The starting design is a 92-residue helical minibinder set against a lipoate protein ligase C-terminal domain-containing protein from Streptococcus.

Target sequence: IRYHRDGRFAGGTVDIHLEVEKGRIAKCRIYGDFFAKGNIDEVENKLIGTRLLEEDLQAVLADLDMAHYFGKISAEELVGLILSEG

Starting binder: SKIEQELIELLNVNINSRWLKGQEEVKETLFNIAKSGDFSNLSEKDKKALKAVLEVIEKIEKDPNSEDYKYLKRRYGDDLEAIKNYIKELIQ

In silico complex, binder last:
């Protein structure tokens, strides 16, 4: 199943494309105009295989340096966007 | 201008981290251009960095089924052509 979600936050815009298979992320692409120095493909790779559930997504993001990868975009904002009803 | 603002947003690190992977000096140059927001006095280094962005956009457009292309069209629509033309003018 393919999902597309986009959102506007204080730290910038985020645009997420997901492909989900058997309740787990199979492909992930994160775009946006938020300022950060981290290579976003590292985050995308860590999300592969994650269930599309709040606690699972939060656990993956809690293991990341959010400022490095997303600047002022918070883990809560990203999880909310990923799980939003498109 | 709207096109200048859209170019500034396109130069943000998130997009460049994927498209210009491994080109850290180019990415730093683009970051500094975006931060200044001033396209009126570009160095030759600045122009080379902007040329790299133009080449990336053109490469992405050759694969219209890619997620990168779909993102560019969702975000910029018809303005993407104006952005490319503006870059071409800046790097002459």
């Amino acid at each position: 199943i393919r999902y597309h979600r986009d959102g506007r936050f204080a730290g910038g815009t985020v645009d997420i494309h997901l492909e989900v298979e058997k309740g787990r992320i199979a492909k992930c692409r994160i775009y946006g105009d938020f300022f950060a120095k981290g290579n976003i493909d590292e985050v995308e790779n860590k999300l592969i295989g994650t269930r599309l559930l709040e606690e699972d997504l939060q656990a993956v993001l809690a293991d990341l340096d959010m400022a490095h990868y997303f600047g002022k975009i918070s883990a809560e904002e990203l999880v909310g966007l990923i799980l939003s009803e498109g | 201008s709207k096109i200048e603002q859209e170019l500034i947003e396109l130069l943000n690190v998130n997009i460049n981290s994927r498209w210009l992977k491994g080109q850290e000096e180019v990415k730093e140059t683009l970051f500094n251009i975006a931060k200044s927001g001033d396209f009126s006095n570009l160095s030759e280094k600045d122009k080379k960095a902007l040329k790299a962005v133009l080449e990336v956009i053109e490469k992405i457009e050759k694969d219209p089924n890619s997620e990168d292309y779909k993102y560019l069209k969702r975000r910029y629509g018809d303005d993407l052509e104006a952005i490319k033309n503006y870059i071409k003018e800046l790097i002459q």

The binder lies across several target strands and the loop that follows them. On binder helix 1, N12 hydrogen-bonds to the backbone of the target's D33, and N14 rests on the target's Y31. In the next binder loop, R18 and K21 form salt bridges with the target's E44 and D41, while F31 on helix 2 meets the target's F35. Helix 4 covers the strands, with binder E67 paired to target R2, binder D68 and Y71 on target Y31, and binder R74 paired to target D15.

All structures here are computed, and every outcome comes from comparing modelled interfaces, with nothing measured. Each mutant is built on the baseline, the best design up to that point.

Against the baseline, S17→A + Y71→H is predicted to leave a poorer binder. In the binder's loop, alanine skims the target's G38 and N39 much as serine did, but no longer reaches I40. On helix 4, histidine keeps tyrosine's contacts with the target's D15 and Y31, while binder E67 slips off target H17. The smaller ring may cover the strands less well, though either change could be responsible.

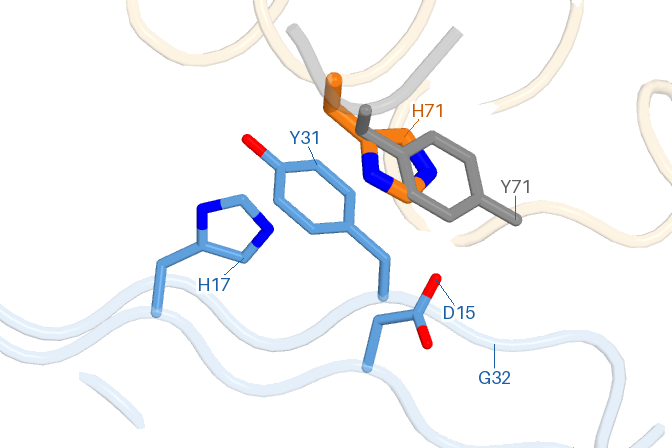
Y71→H beside the target's D15, H17, Y31 and G32, with the old side chain gray, the new one orange and target residues blue. Here and below, any dashes link polar atoms that lie close in one sampled model; some don't hold up in repeat predictions, and the text doesn't count them.

If the binder undergoes E67→L, its complex is expected to form about as readily. Leucine gives up the salt bridge to the target's R2, but stays against H17 and R29 and adds Y31. Elsewhere, binder R75 pairs with target D33 and binder R74 leaves target H4. Gains and losses seem to cancel, and the baseline keeps E67.

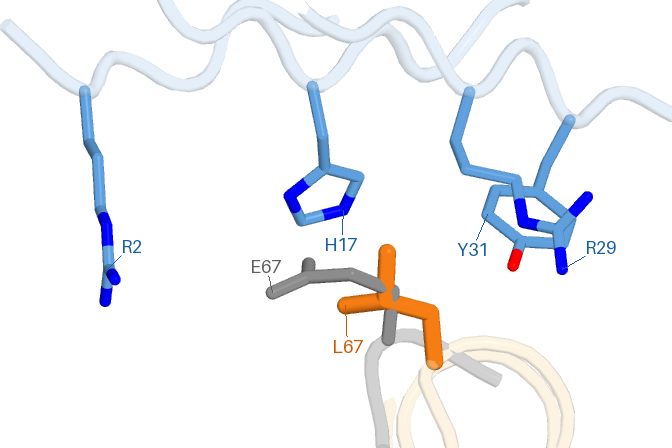
E67→L among the target's R2, H17, R29 and Y31.

Against the target, N12→Y + R74→E makes for a worse binder in the prediction. Tyrosine lies on the target's D33 and F35 but lacks asparagine's backbone hydrogen bond. At binder position 74, an arginine that bonded to the target's H4 and D15 becomes an acid beside the acidic D15. Repulsion is a plausible cost, although the two changes are not separated.

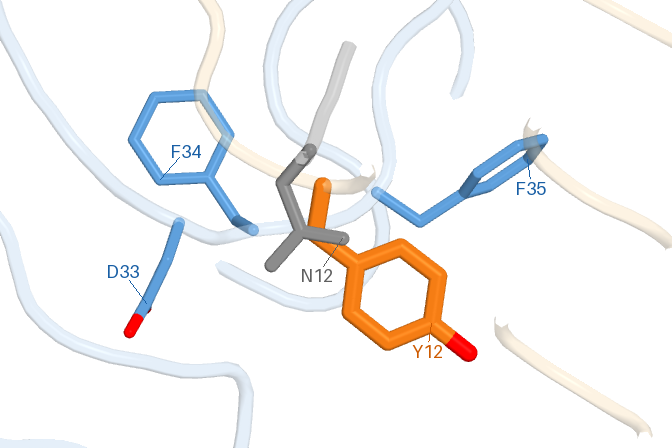
N12→Y next to the target's D33, F34 and F35.

Next is Q5→E + N14→D, which is predicted to enhance binding. Binder position 5 has no lasting contact before or after, and position 14 actually loses its contact with the target's Y31. The gain appears further along helix 1, where N16 now hydrogen-bonds to the backbone of the target's G32 and F34 and nestles against F34. The benefit may therefore be indirect, through how the helix sits. Both changes enter the baseline.

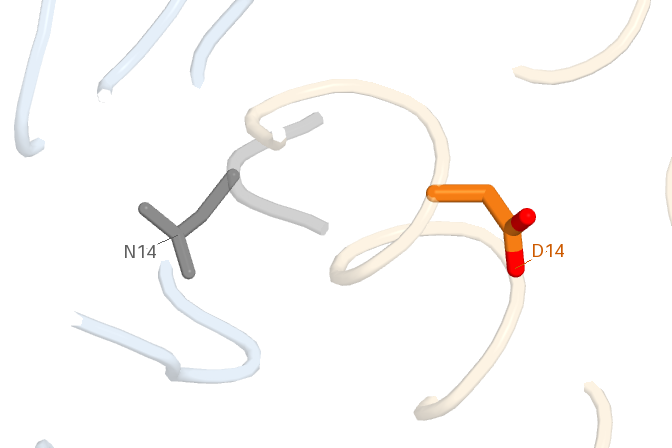
N14→D, with the old binder laid onto the new pose and no target residue near enough to draw.

A34→V is predicted to leave the binder better than the baseline. Alanine on helix 2 only grazes the target's F35, whereas valine presses against it. With just one change, the inference is fairly direct: a slightly larger nonpolar side chain fills space beside an aromatic ring. V34 is carried forward.

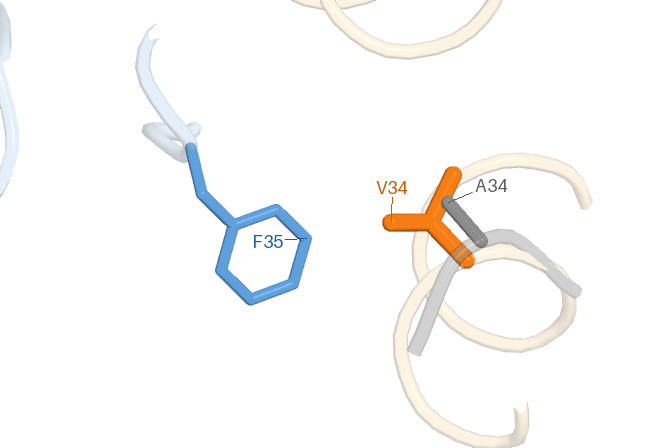
A34→V beside the target's F35.

With N12→L, the complex is expected to form less readily. Asparagine hydrogen-bonds to the backbone of the target's D33 and touches both D33 and F35, while leucine holds no stable contact. Binder L10 and V13 pick up contacts with that loop, but binder N16 loses its bond to target G32. Leucine seems to unsettle the fit of helix 1, so the baseline stands.

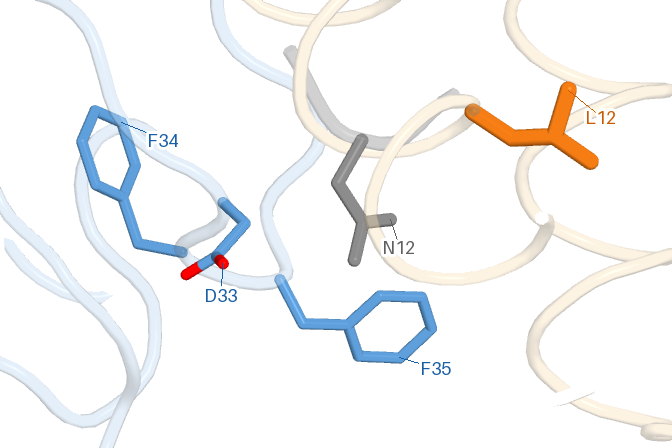
N12→L near the target's D33, F34 and F35.

E9→I + R74→Q makes for a much worse binder in the model. Isoleucine on helix 1 removes an acid from beside the target's D33, which sounds helpful, but it scarcely reaches that residue. Glutamine on helix 4 loses arginine's salt bridge to the target's D15 and its hydrogen bond to H4. Both mutants lacking R74 have fared badly, which suggests that its charge and reach matter, though each carries a second change.

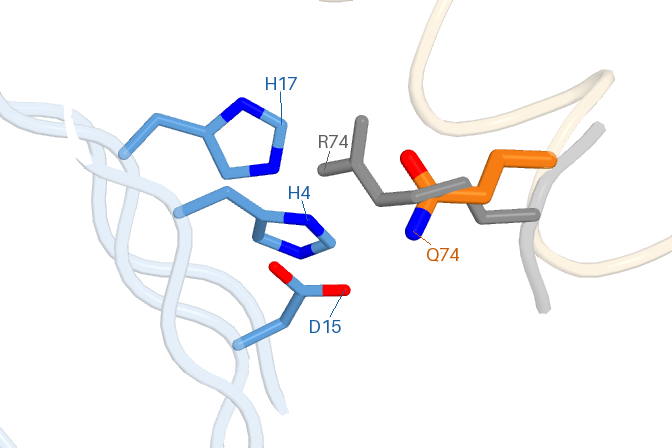
R74→Q near the target's H4, D15 and H17.

For N12→K + V13→I, the predicted call is enhanced binding. Lysine gives up the backbone hydrogen bond but stays against the target's D33 and F35, and isoleucine sits on D33 where valine only brushed it. Binder K35 also gains target F35, and binder R75 forms a salt bridge with target D33. The hydrogen bond at position 12 is thus dispensable here, and fuller coverage of the loop may explain the gain. The pair joins the baseline, with neither change credited alone.

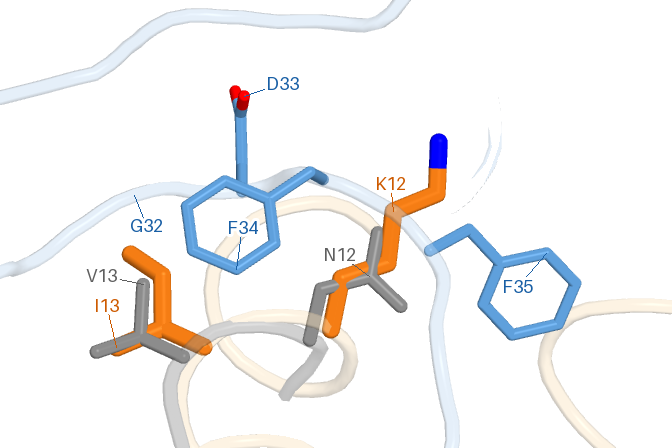
N12→K + V13→I along the target's G32, D33, F34 and F35.

Against this baseline, R18→Y is predicted to leave the binder essentially unchanged. The arginine in the binder's loop pairs with the target's E44 and touches D41, but it also lies near the positive R29. Tyrosine lies against the target's R29 and D41, shedding both the attraction and the repulsion. That looks like an even trade, and R18 stays.

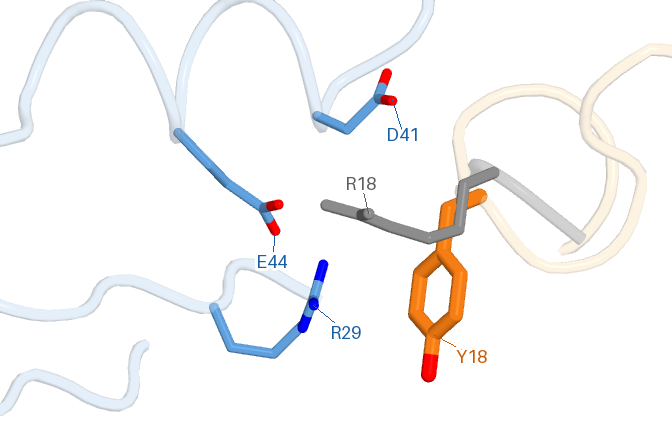
R18→Y among the target's R29, D41 and E44.

If the binder undergoes I13→D + K21→V, the modelled complex forms less readily. Aspartate finds a hydrogen bond to the backbone of the target's G32 but gives up isoleucine's packing on D33. Valine touches the target's N39 in place of lysine's salt bridge to D41. The new contacts apparently fail to repay the old ones, and the binder becomes more negative against an acidic surface.

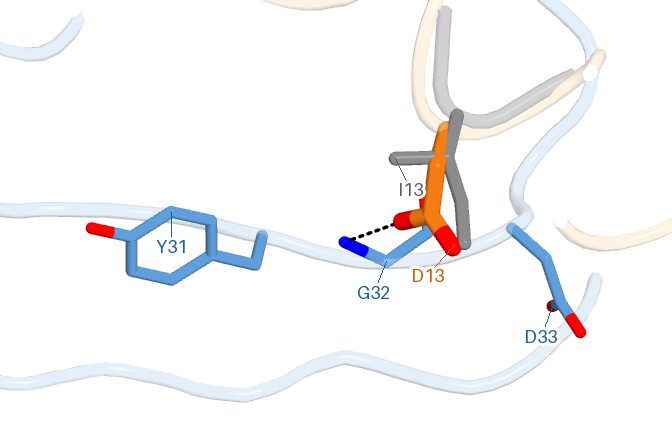
I13→D beside the target's Y31, G32 and D33.

E67→N + D68→T makes for a far worse predicted binder. Both new side chains on helix 4 rest on the target's Y31, but E67's salt bridge to target R2 and D68's hydrogen bonds to Y31 are gone. Binder R74 also stops packing on target H4. Since leucine was tolerated at position 67 in an earlier baseline, suspicion falls on position 68 or on losing both acids together.

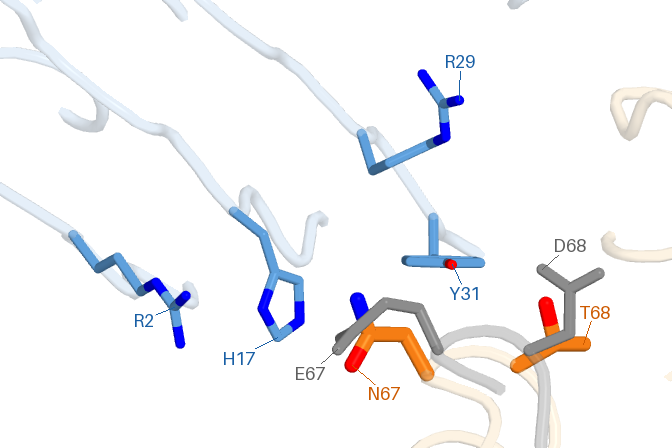
E67→N + D68→T facing the target's R2, H17, R29 and Y31.

The next mutant, N16→Q, is predicted to do little to binding. The longer amide on helix 1 keeps the hydrogen bond to the backbone of the target's G32, the packing on F34 and the backbone-to-backbone bond with I40. It loses the hydrogen bond to target F34, and binder R18 comes off target D41. Enough of the network seems to survive, and the baseline retains N16.

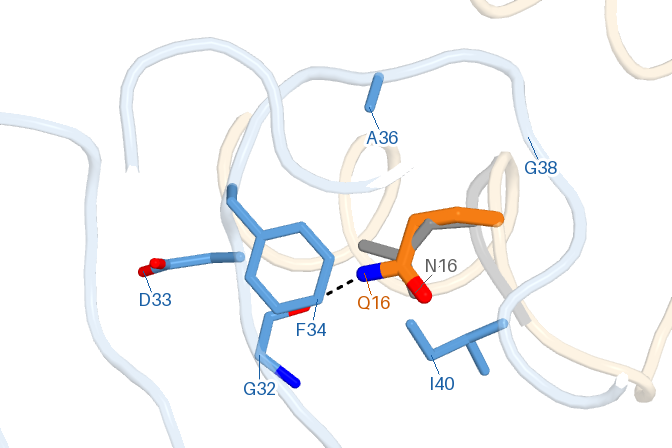
N16→Q amid the target's G32, D33, F34, A36, G38 and I40.

E9→D + N16→D is predicted to leave a far poorer binder. The shorter acid at binder position 9 remains close to the target's negative D33. At position 16, all the hydrogen bonds to the target's backbone disappear, leaving only contact with I40. Asparagine and glutamine can donate hydrogen bonds to backbone carbonyls and a charged aspartate cannot, which probably explains much of the loss. New contacts from binder S17 and R18 do not make up for it.

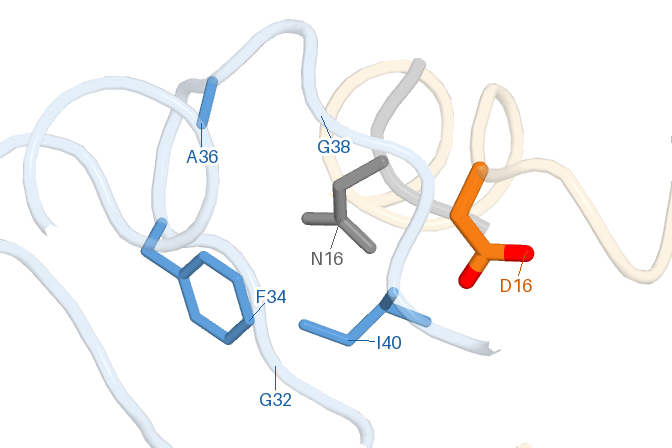
N16→D amid the target's G32, F34, A36, G38 and I40.

With I15→S + R18→E, the complex is expected to form much less readily. Isoleucine on helix 1 lightly touches the target's loop around F35 to K37, and serine loses even that. Glutamate forfeits the salt bridge to the target's E44 and places a negative charge near D41, while binder R75 parts from target D33. As neutral tyrosine was tolerated at position 18, repulsion or the loss of I15 is a likelier cause than the missing E44 bridge alone.

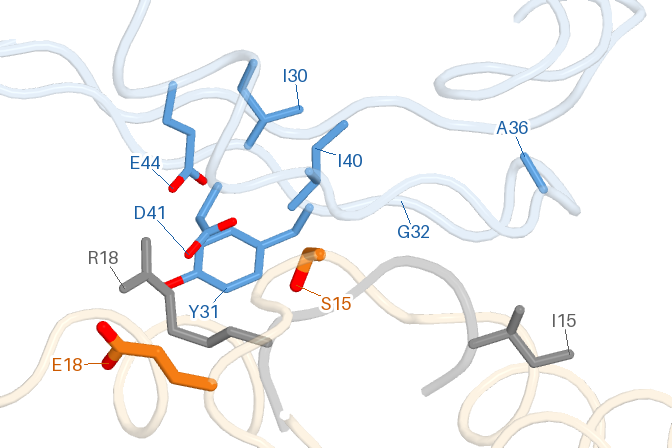
I15→S + R18→E near the target's I30, Y31, G32, A36, I40, D41 and E44.

F31→Y + Y71→V makes for a much worse binder in the prediction. In the baseline, binder F31 lies on the target's F35 and K37, and binder Y71 covers the target's D15 and Y31. The mutant cannot be placed reliably on the target, so there are no new contacts to read. An added hydroxyl at a nonpolar contact or the loss of a large ring could each be costly.

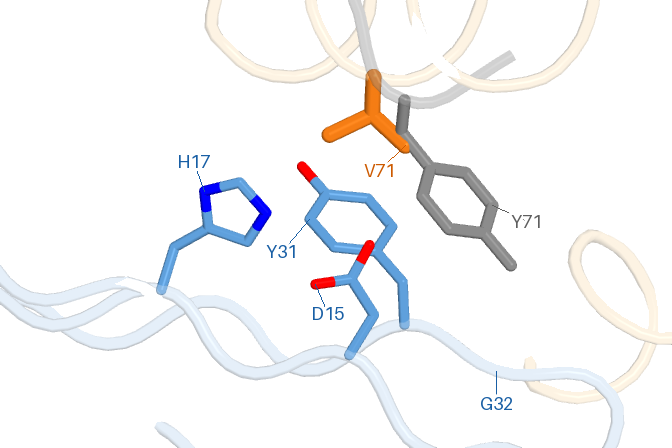
Y71→V with the target's D15, H17, Y31 and G32.

For K12→F + E24→R, the predicted call is sharply reduced binding. Binder K12 had been lying against the target's D33 and F35, while E24 on helix 2 only skimmed the target's N39. Again the model settles on no trustworthy arrangement, so contacts cannot explain the result. Both mutants with an aromatic at position 12 have done poorly, but neither isolates it.

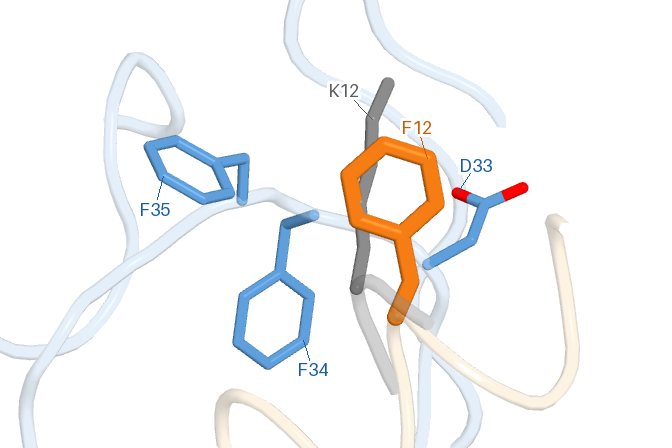
K12→F with the target's D33, F34 and F35.

Against the baseline, E24→D + R75→N is predicted to leave a far poorer binder. Aspartate loses the faint contact between binder position 24 and the target's N39. On helix 4, asparagine is short and neutral, and it merely brushes the target's D15 where arginine formed a salt bridge with D33. That bridge is the more visible loss, although position 24 may contribute.

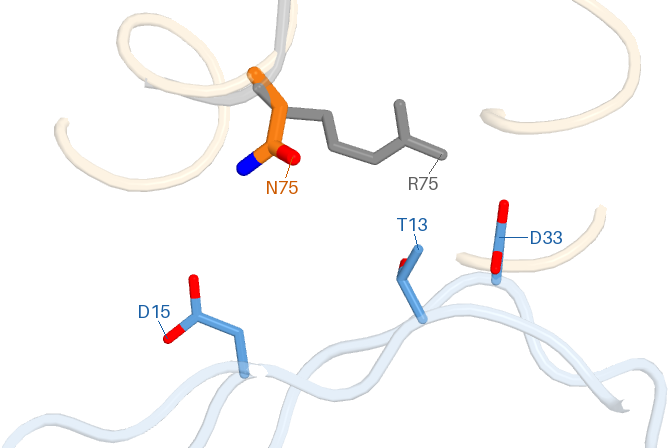
R75→N near the target's T13, D15 and D33.

If the binder undergoes N16→D + D68→T, its complex is expected to form far less readily. This time threonine preserves the hydrogen bonds to the target's Y31, whereas aspartate at binder position 16 keeps no lasting contact. Binder D14 takes up contact with target I40, and binder R18, W19 and R74 lose packing, suggesting a shifted pose. N16→D has now featured in two large losses, although D68→T has too.

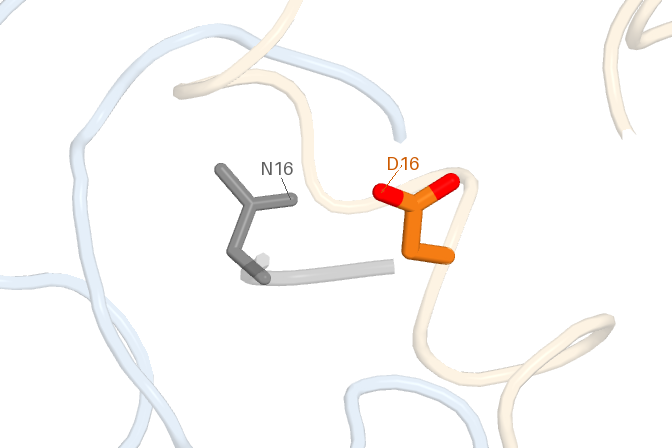
N16→D, with the old binder laid onto the new pose and no target residue within drawing range.

R75→K makes for a binder predicted to be about the same. Lysine keeps the salt bridge to the target's D33, packs against that residue and adds a hydrogen bond to the target's T13. A long, positive side chain of either kind seems to serve, and the baseline keeps R75.

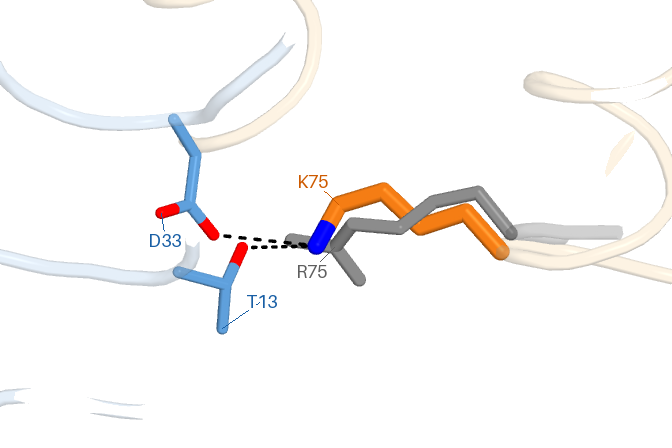
R75→K beside the target's T13 and D33.

The best design overall carries Q5→E + N12→K + V13→I + N14→D + A34→V. It is predicted to bind far better than the start, and its interface is modelled with confidence.

Final binder: SKIEEELIELLKIDINSRWLKGQEEVKETLFNIVKSGDFSNLSEKDKKALKAVLEVIEKIEKDPNSEDYKYLKRRYGDDLEAIKNYIKELIQ

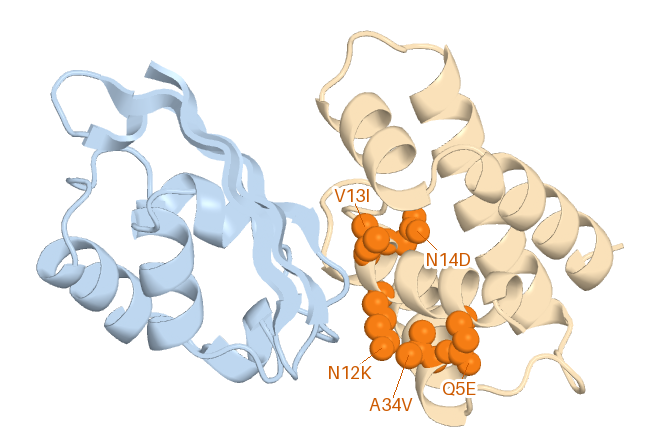
The final complex, with the target pale blue, the binder pale orange and the side chains that differ from the start as orange spheres.

The predictions favor a binder that holds the target's G32 to I40 stretch closely while covering the neighbouring strands. They favor a neutral amide at binder position 16 to hydrogen-bond to the target's backbone, and the K12 and I13 pair against the target's D33. Around the target's F35 they favor nonpolar packing, from valine at binder position 34 alongside F31. On the strands, the best design keeps binder D68 and the large ring of Y71 on the target's Y31.

They also favor positive side chains facing the target's acids: binder R74 at D15, arginine or lysine at binder position 75 for D33, and binder K21 at D41. There is more freedom at binder positions 18 and 67, where tyrosine and leucine respectively can trade a salt bridge for packing.

The clearest thing to avoid is leucine at binder position 12. On the less certain evidence of paired changes, the predictions also disfavor acids at binder positions 13, 16, 18 and 74, aromatics at 12, smaller side chains at 71, and short neutral ones at 74 and 75.